Edits to a minibinder against gamma-glutamylcyclotransferase

The target is gamma-glutamylcyclotransferase from Oscillospiraceae: MSFYIAYGSNLNLEQMALRCPGAKPAGAGALSGYRLAFRGAARGYYLTLLPKPEGSVPIGIWEVTPENLEKLEEYEGYPEFYYKTELDVSFKDSSTGESRRERALIYIMRESYGPGAPTEEYYQGCLEGFRSFGLDTAGLEEAYREVTD

The starting binder is a 65-residue miniprotein: MKFEDLSPDLQRRLLDIVREFPGVSPKSRPFDYPMELFAGEFREAGVPFRPYTPEAKEFVKELMQ

This is the structural model for those sequences.
Amino acid sequence: MSFYIAYGSNLNLEQMALRCPGAKPAGAGALSGYRLAFRGAARGYYLTLLPKPEGSVPIGIWEVTPENLEKLEEYEGYPEFYYKTELDVSFKDSSTGESRRERALIYIMRESYGPGAPTEEYYQGCLEGFRSFGLDTAGLEEAYREVTD
Amino acid sequence: MKFEDLSPDLQRRLLDIVREFPGVSPKSRPFDYPMELFAGEFREAGVPFRPYTPEAKEFVKELMQ
């Protein structure tokens, strides 16, 4: 098992159970220095992180299997759509309530993609995920307004 | 639910979506996009359809073949 950082639709418990059978929610935290944004191209718009020095993005942490890692790589279209990296992240363990610090995998969309609106289904799925992990939705709502107003 | 049981209008709208997305892997994020478009058409028609379920993915996958 290893740790994976989700900040979009992979926070959605039902969707993640289908994508990565056996993955387990581990907790919730935040990433400093980023903001949420919807970006993509003709085949859809999805969440990513953009640099913002004063920004903070709420996140969920998953425990994932080696098989889950292979499925995530395929799902994210690595390396052409999203790239991946590892970060040291602090989060509140959902089972114990205690703070943990772990090295975790994250996917970030390549910078060549531009802004645009997701489908309502994608956005609602992300909202469900945020709620399931107890995450504040303000940043997600702001990102959505930037591409729908 | 089966495709043949849907109204002719809904059938046509779904096939229009299928025509736009040939060759997309059902394991990839781009496959979610036609499924999301399906959900929009079902919603407009007042027919139940829950995206991101095994049943929804199978329904979309069979039409995409």

All structures and effects described here are computed predictions, not measurements.

S25N appears strongly beneficial to predicted binding. Serine 25, in a binder loop, only grazes the target's E74, whereas asparagine hydrogen-bonds to it, probably because the longer side chain brings a donor within reach. The binder's R29 also gains a hydrogen bond to target S9 and loses contact with Y82. This mutant becomes the parent.

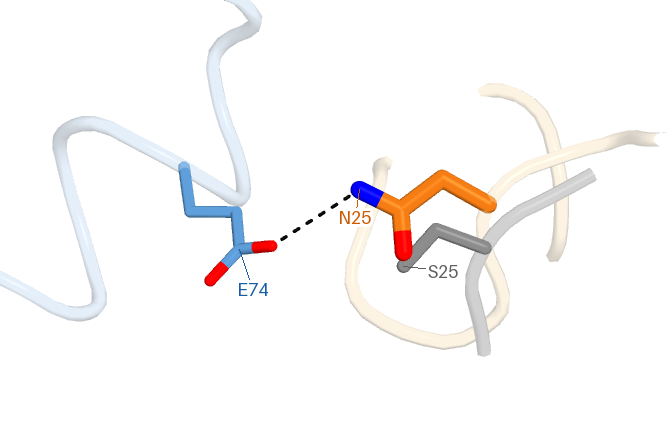
S25N beside target E74, with the old side chain in gray, the new one in orange and target residues in blue. Only one of the repeated predictions is pictured each time, with dashes for its possible hydrogen bonds; a bond that most other predictions lack is treated as absent in the text.

Carrying E36D, the binder forms a weaker predicted interaction than the parent does. In the binder's second helix, aspartate keeps the glutamate's hydrogen bond to target T119 and its contacts with T119 and E121. Elsewhere, binder R29 trades target S9 for Y82, and binder Y52 leaves E121. The local contacts do not explain the loss, though a shorter side chain may make them with poorer geometry. The parent stays.

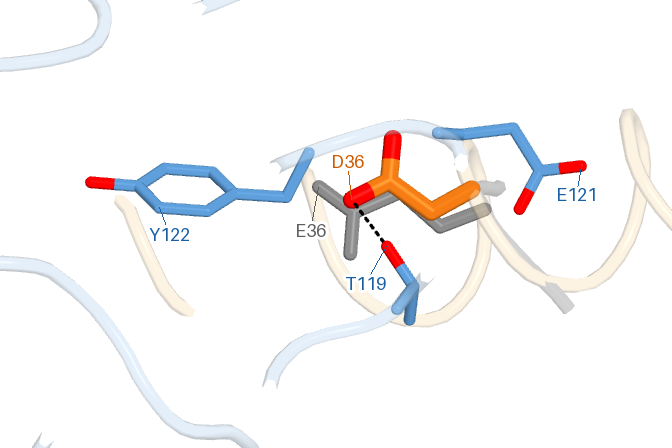
E36D with target T119, E121 and Y122.

Within the binder, R29E+Y33R sharply decreases predicted affinity, and the mutant cannot be placed reliably on the target. In the parent, R29 of the second helix lies against target Y46 and Y75, forms a salt bridge with E76, and makes a backbone hydrogen bond with Y75. One turn along, Y33 rests on target R43, G44 and T119. The edits would put an acid beside E76 and a base beside R43, so either could be repulsive. Both are dropped.

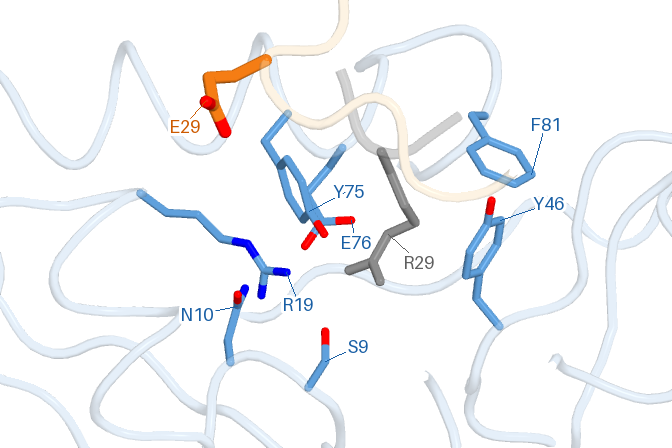
R29E laid onto the parent's pose, with target residues including Y46, Y75 and E76.

What K27M+D32P produces is much weaker predicted binding, again without a dependable arrangement of the complex. The binder's loop residue K27 normally touches target E74, while D32 forms a salt bridge with R19 and a hydrogen bond to Y75. Proline can make neither bond and may distort the second helix, which makes it the likelier culprit, though the pair does not isolate it. The parent is unchanged.

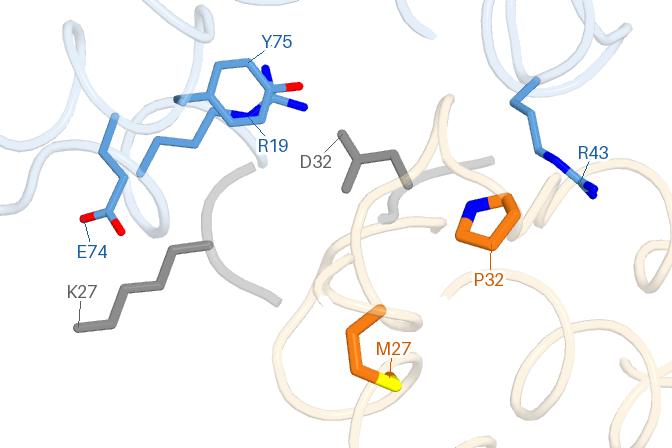
K27M+D32P laid onto the parent's pose, with target R19, R43, E74 and Y75.

R29E+E36A seems to hurt predicted binding badly, leaving the binder's position uncertain. Glutamate at binder position 29 would again face target E76, and alanine at 36 has no side-chain group to bond with T119. Two polar anchors go at once, so the blame cannot be divided, and neither edit is kept.

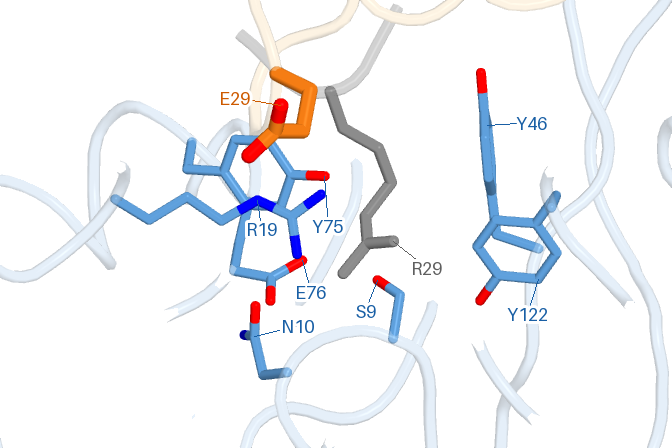
R29E laid onto the parent's pose, with target residues including S9, Y46, Y75 and E76.

Engineered into the parent, Y33H+F42H greatly loosens predicted binding, and no trustworthy complex emerges. Histidine offers a smaller ring than the binder's Y33 to target R43, G44 and T119. Binder F42 has no persistent target contact, but a polar replacement could disturb the way the second helix sits in the fold. The pair is discarded.

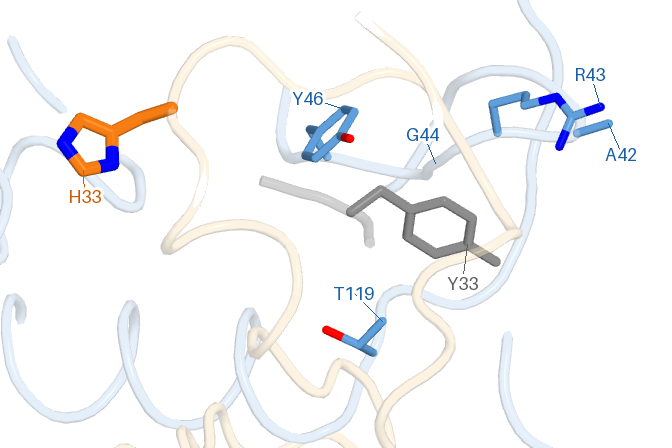
Y33H laid onto the parent's pose, with target A42, R43, G44, Y46 and T119.

E20D+R29N appears detrimental to predicted binding. Position 20, in the binder's first helix, makes no lasting target contact with either acid. Asparagine at 29 loses all of the arginine's contacts, including the salt bridge to target E76. The binder shifts, pulling its F21 off target R43 and its N25 and K27 off E74. This suggests that R29 helps hold the neighboring loop against the target, although E20D is also present. The parent stands.

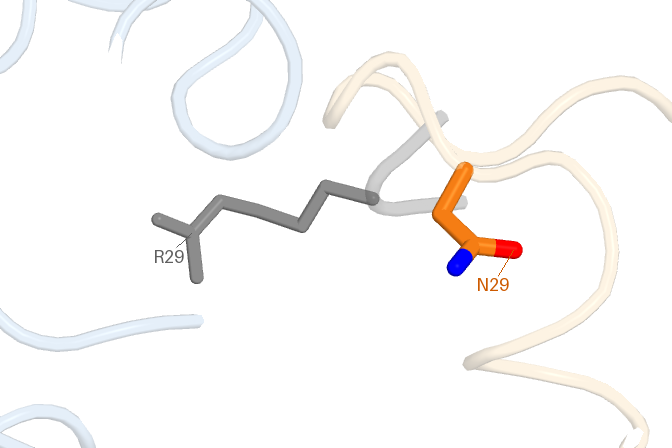
R29N, with the old binder laid onto the new pose and no target residue close enough to draw.

Carrying P30N+F38I, the binder makes a stronger predicted interaction than the parent. Both positions are in its second helix. P30 only brushes target Y46, and neither N30 nor either residue at 38 touches the target consistently. Instead, binder R29 gains contact with target F81 and binder K57 with L18, while the R29 bond to S9 and the Y52 contact with E121 disappear. The benefit may be indirect, through the seating of the helix, and cannot be assigned to one edit. Both pass into the new parent.

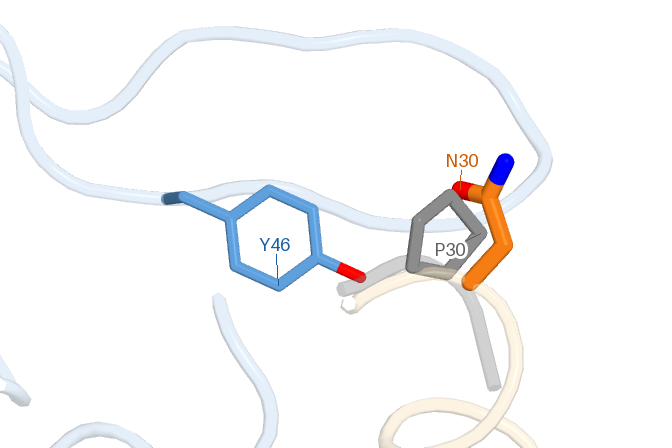
P30N beside target Y46.

Within the binder, F21K+Y33K greatly lowers predicted affinity. F21, in a loop, and Y33 both rest against target R43, and the lysines make only glancing contact with that patch. Aromatic rings can lie flat against an arginine, whereas lysine brings a narrow chain and a like charge, which plausibly accounts for the loss. Neither lysine is retained.

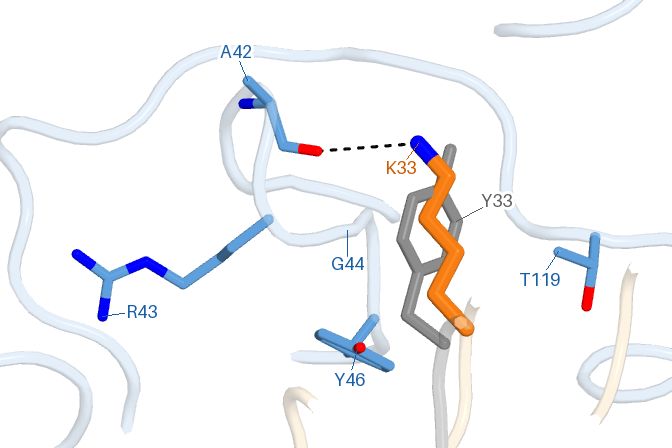
Y33K with target A42, R43, G44, Y46 and T119.

What E36H+G40H yields is far weaker predicted binding. Histidine at binder position 36 keeps the hydrogen bond to target T119 and the contact with E121, and even adds Y122. One turn further on, however, G40 has a backbone hydrogen bond to target E121, and H40 scarcely reaches that residue. Binder R29 gains a backbone bond to Y46, while K57 leaves L18. Added bulk at 40 may unseat the helix, though losing the charge at 36 could also matter. The parent remains.

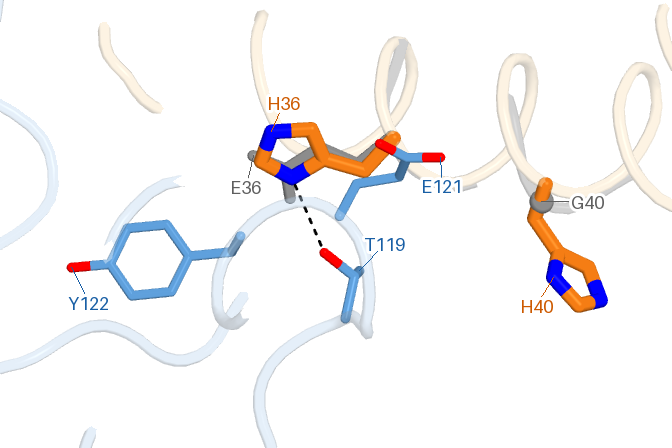
E36H+G40H with target T119, E121 and Y122.

Y33H alone seems to do essentially nothing to predicted binding. The binder's histidine still lies against target R43 and G44, giving up only T119, so a smaller ring apparently suffices. That points to F42H as the trouble in the earlier pair, with the caveat that the parent has since changed. Y33 is kept.

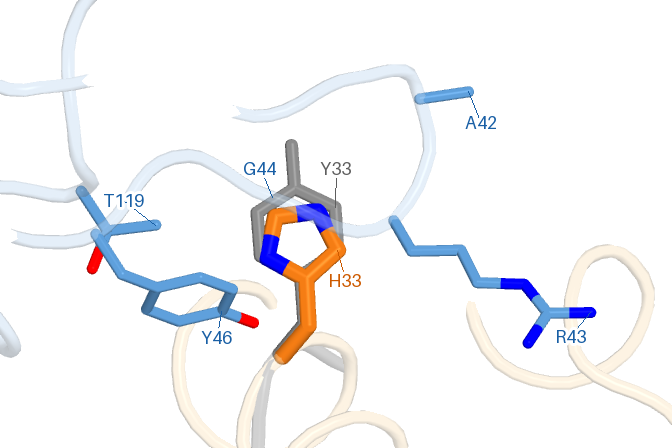
Y33H with target A42, R43, G44, Y46 and T119.

Engineered into the parent, E36F+Y52K severely loosens predicted binding, and the binder finds no well-defined position. Phenylalanine at 36 cannot make the side-chain hydrogen bond to target T119, and lysine replaces the loop ring that leans on target Q15. Either could be responsible, and both are set aside.

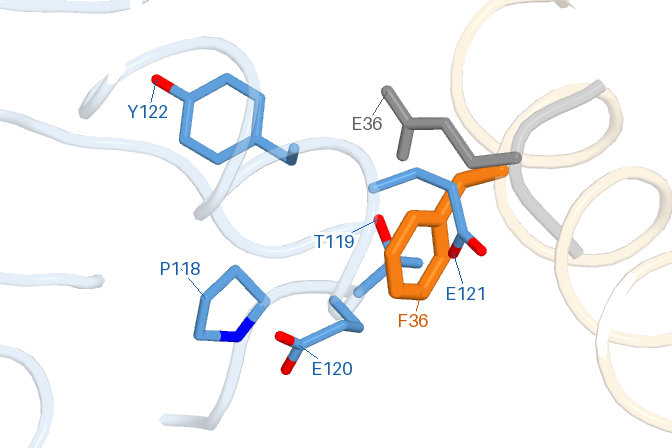
E36F laid onto the parent's pose, with target P118, T119, E120, E121 and Y122.

Y52E appears highly detrimental to predicted binding, with no reliable docking. This single edit shows that binder position 52 matters despite its modest contact with target Q15. Since the lysine-containing pair also fares badly, loss of the ring is a plausible shared cause, and glutamate may additionally be repelled by target E14 and E121. The tyrosine stays.

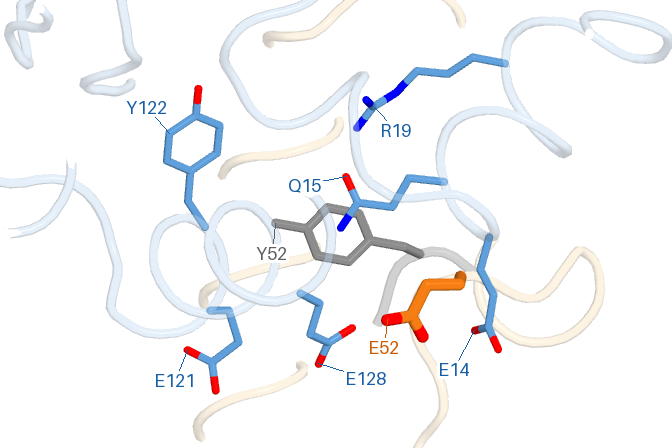
Y52E with target residues including E14, Q15, R19 and E121.

Carrying K27M+P51Y, the binder is predicted to interact more weakly than the parent. In its loops, M27 still touches target E74, and Y51 makes fuller contact with E121 than proline does. Binder Y52 gains a hydrogen bond to target E14, while K57 loses L18. The added contacts evidently do not compensate, perhaps because a positive charge near E74 and a loop-stiffening proline are both lost. Neither edit is adopted.

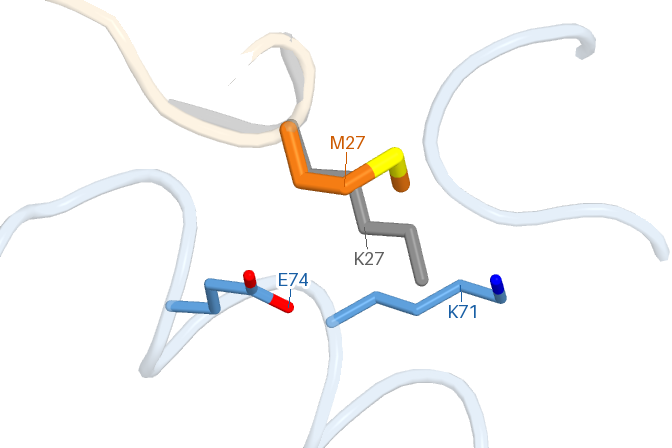
K27M with target K71 and E74.

Within the binder, E4K+P34V increases predicted affinity. Position 4, near the N terminus, and position 34, in the second helix, stay clear of the target before and after. The only contact change is the loss of a backbone hydrogen bond from binder E20 to target R43, so contacts do not explain the gain. A more regular helix or better overall charge might contribute. This mutant becomes the parent.

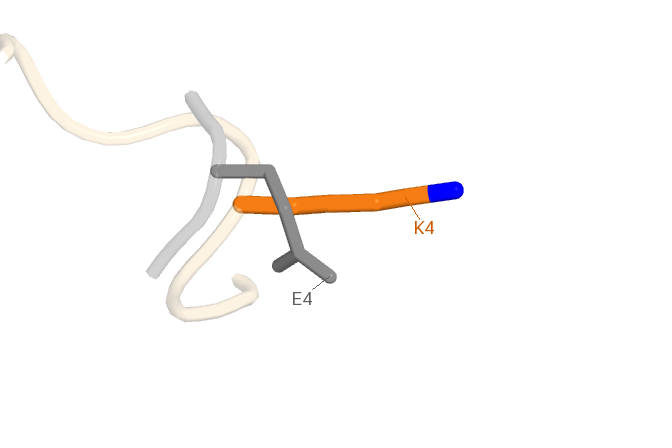
E4K, with no target residue close enough to draw.

What E36R gives is much weaker predicted binding, with the binder's placement left unresolved. The binder's E36 hydrogen-bonds to target T119 and fits against E121 and Y122. Arginine might look attractive beside E121, but its length and reversed charge apparently do not suit this site. The edit is rejected.

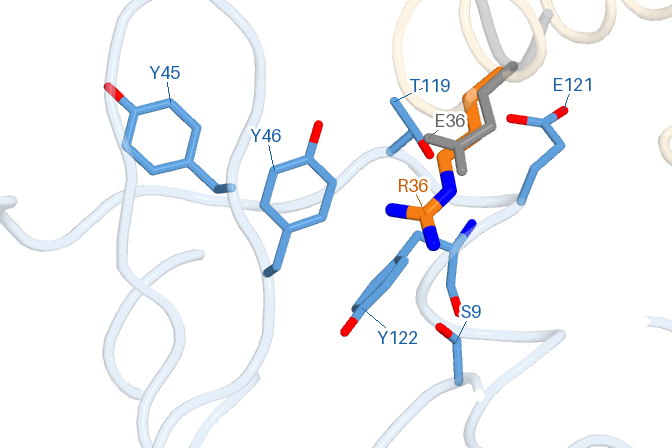
E36R laid onto the parent's pose, with target residues including Y46, T119, E121 and Y122.

The best design carries E4K+S25N+P30N+P34V+F38I, has a confidently modelled interface, and is predicted to bind far better than the starting binder: MKFKDLSPDLQRRLLDIVREFPGVNPKSRNFDYVMELIAGEFREAGVPFRPYTPEAKEFVKELMQ

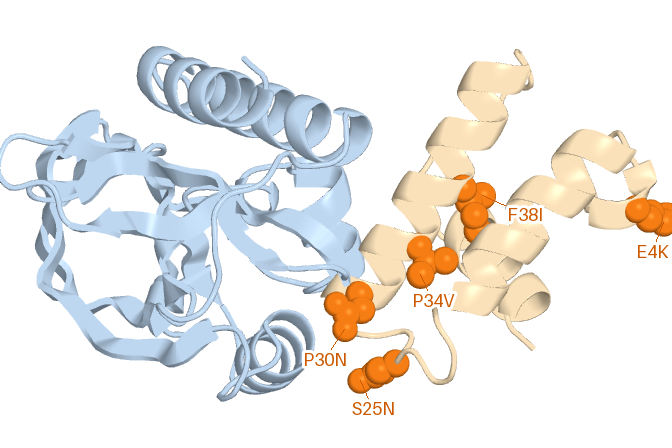
The final complex, with the target in pale blue, the binder in pale orange and side chains that differ from the start as orange spheres.

The predictions favor an interface built on the binder's second helix. They favor R29 against target Y46, Y75 and E76, D32 paired with R19 and Y75, and glutamate at 36 bonding to T119, where even aspartate falls short. Rings suit binder positions 21 and 33 beside target R43, with histidine tolerated at 33. In the loops, N25 supplies a hydrogen bond to target E74, K27 lies alongside it, and Y52 rests on Q15. Binder R43 and R50 form salt bridges with target E121 and E14, though neither is tested by an edit.

The clearest things to avoid are arginine at binder position 36 and glutamate at 52. Paired edits also argue, less directly, against replacing R29, putting positive side chains beside target R43, and introducing proline at 32, bulk at 40 or a polar residue at 42. The predicted gains come from one better-reaching polar side chain and from edits largely outside the interface that leave these anchors in place.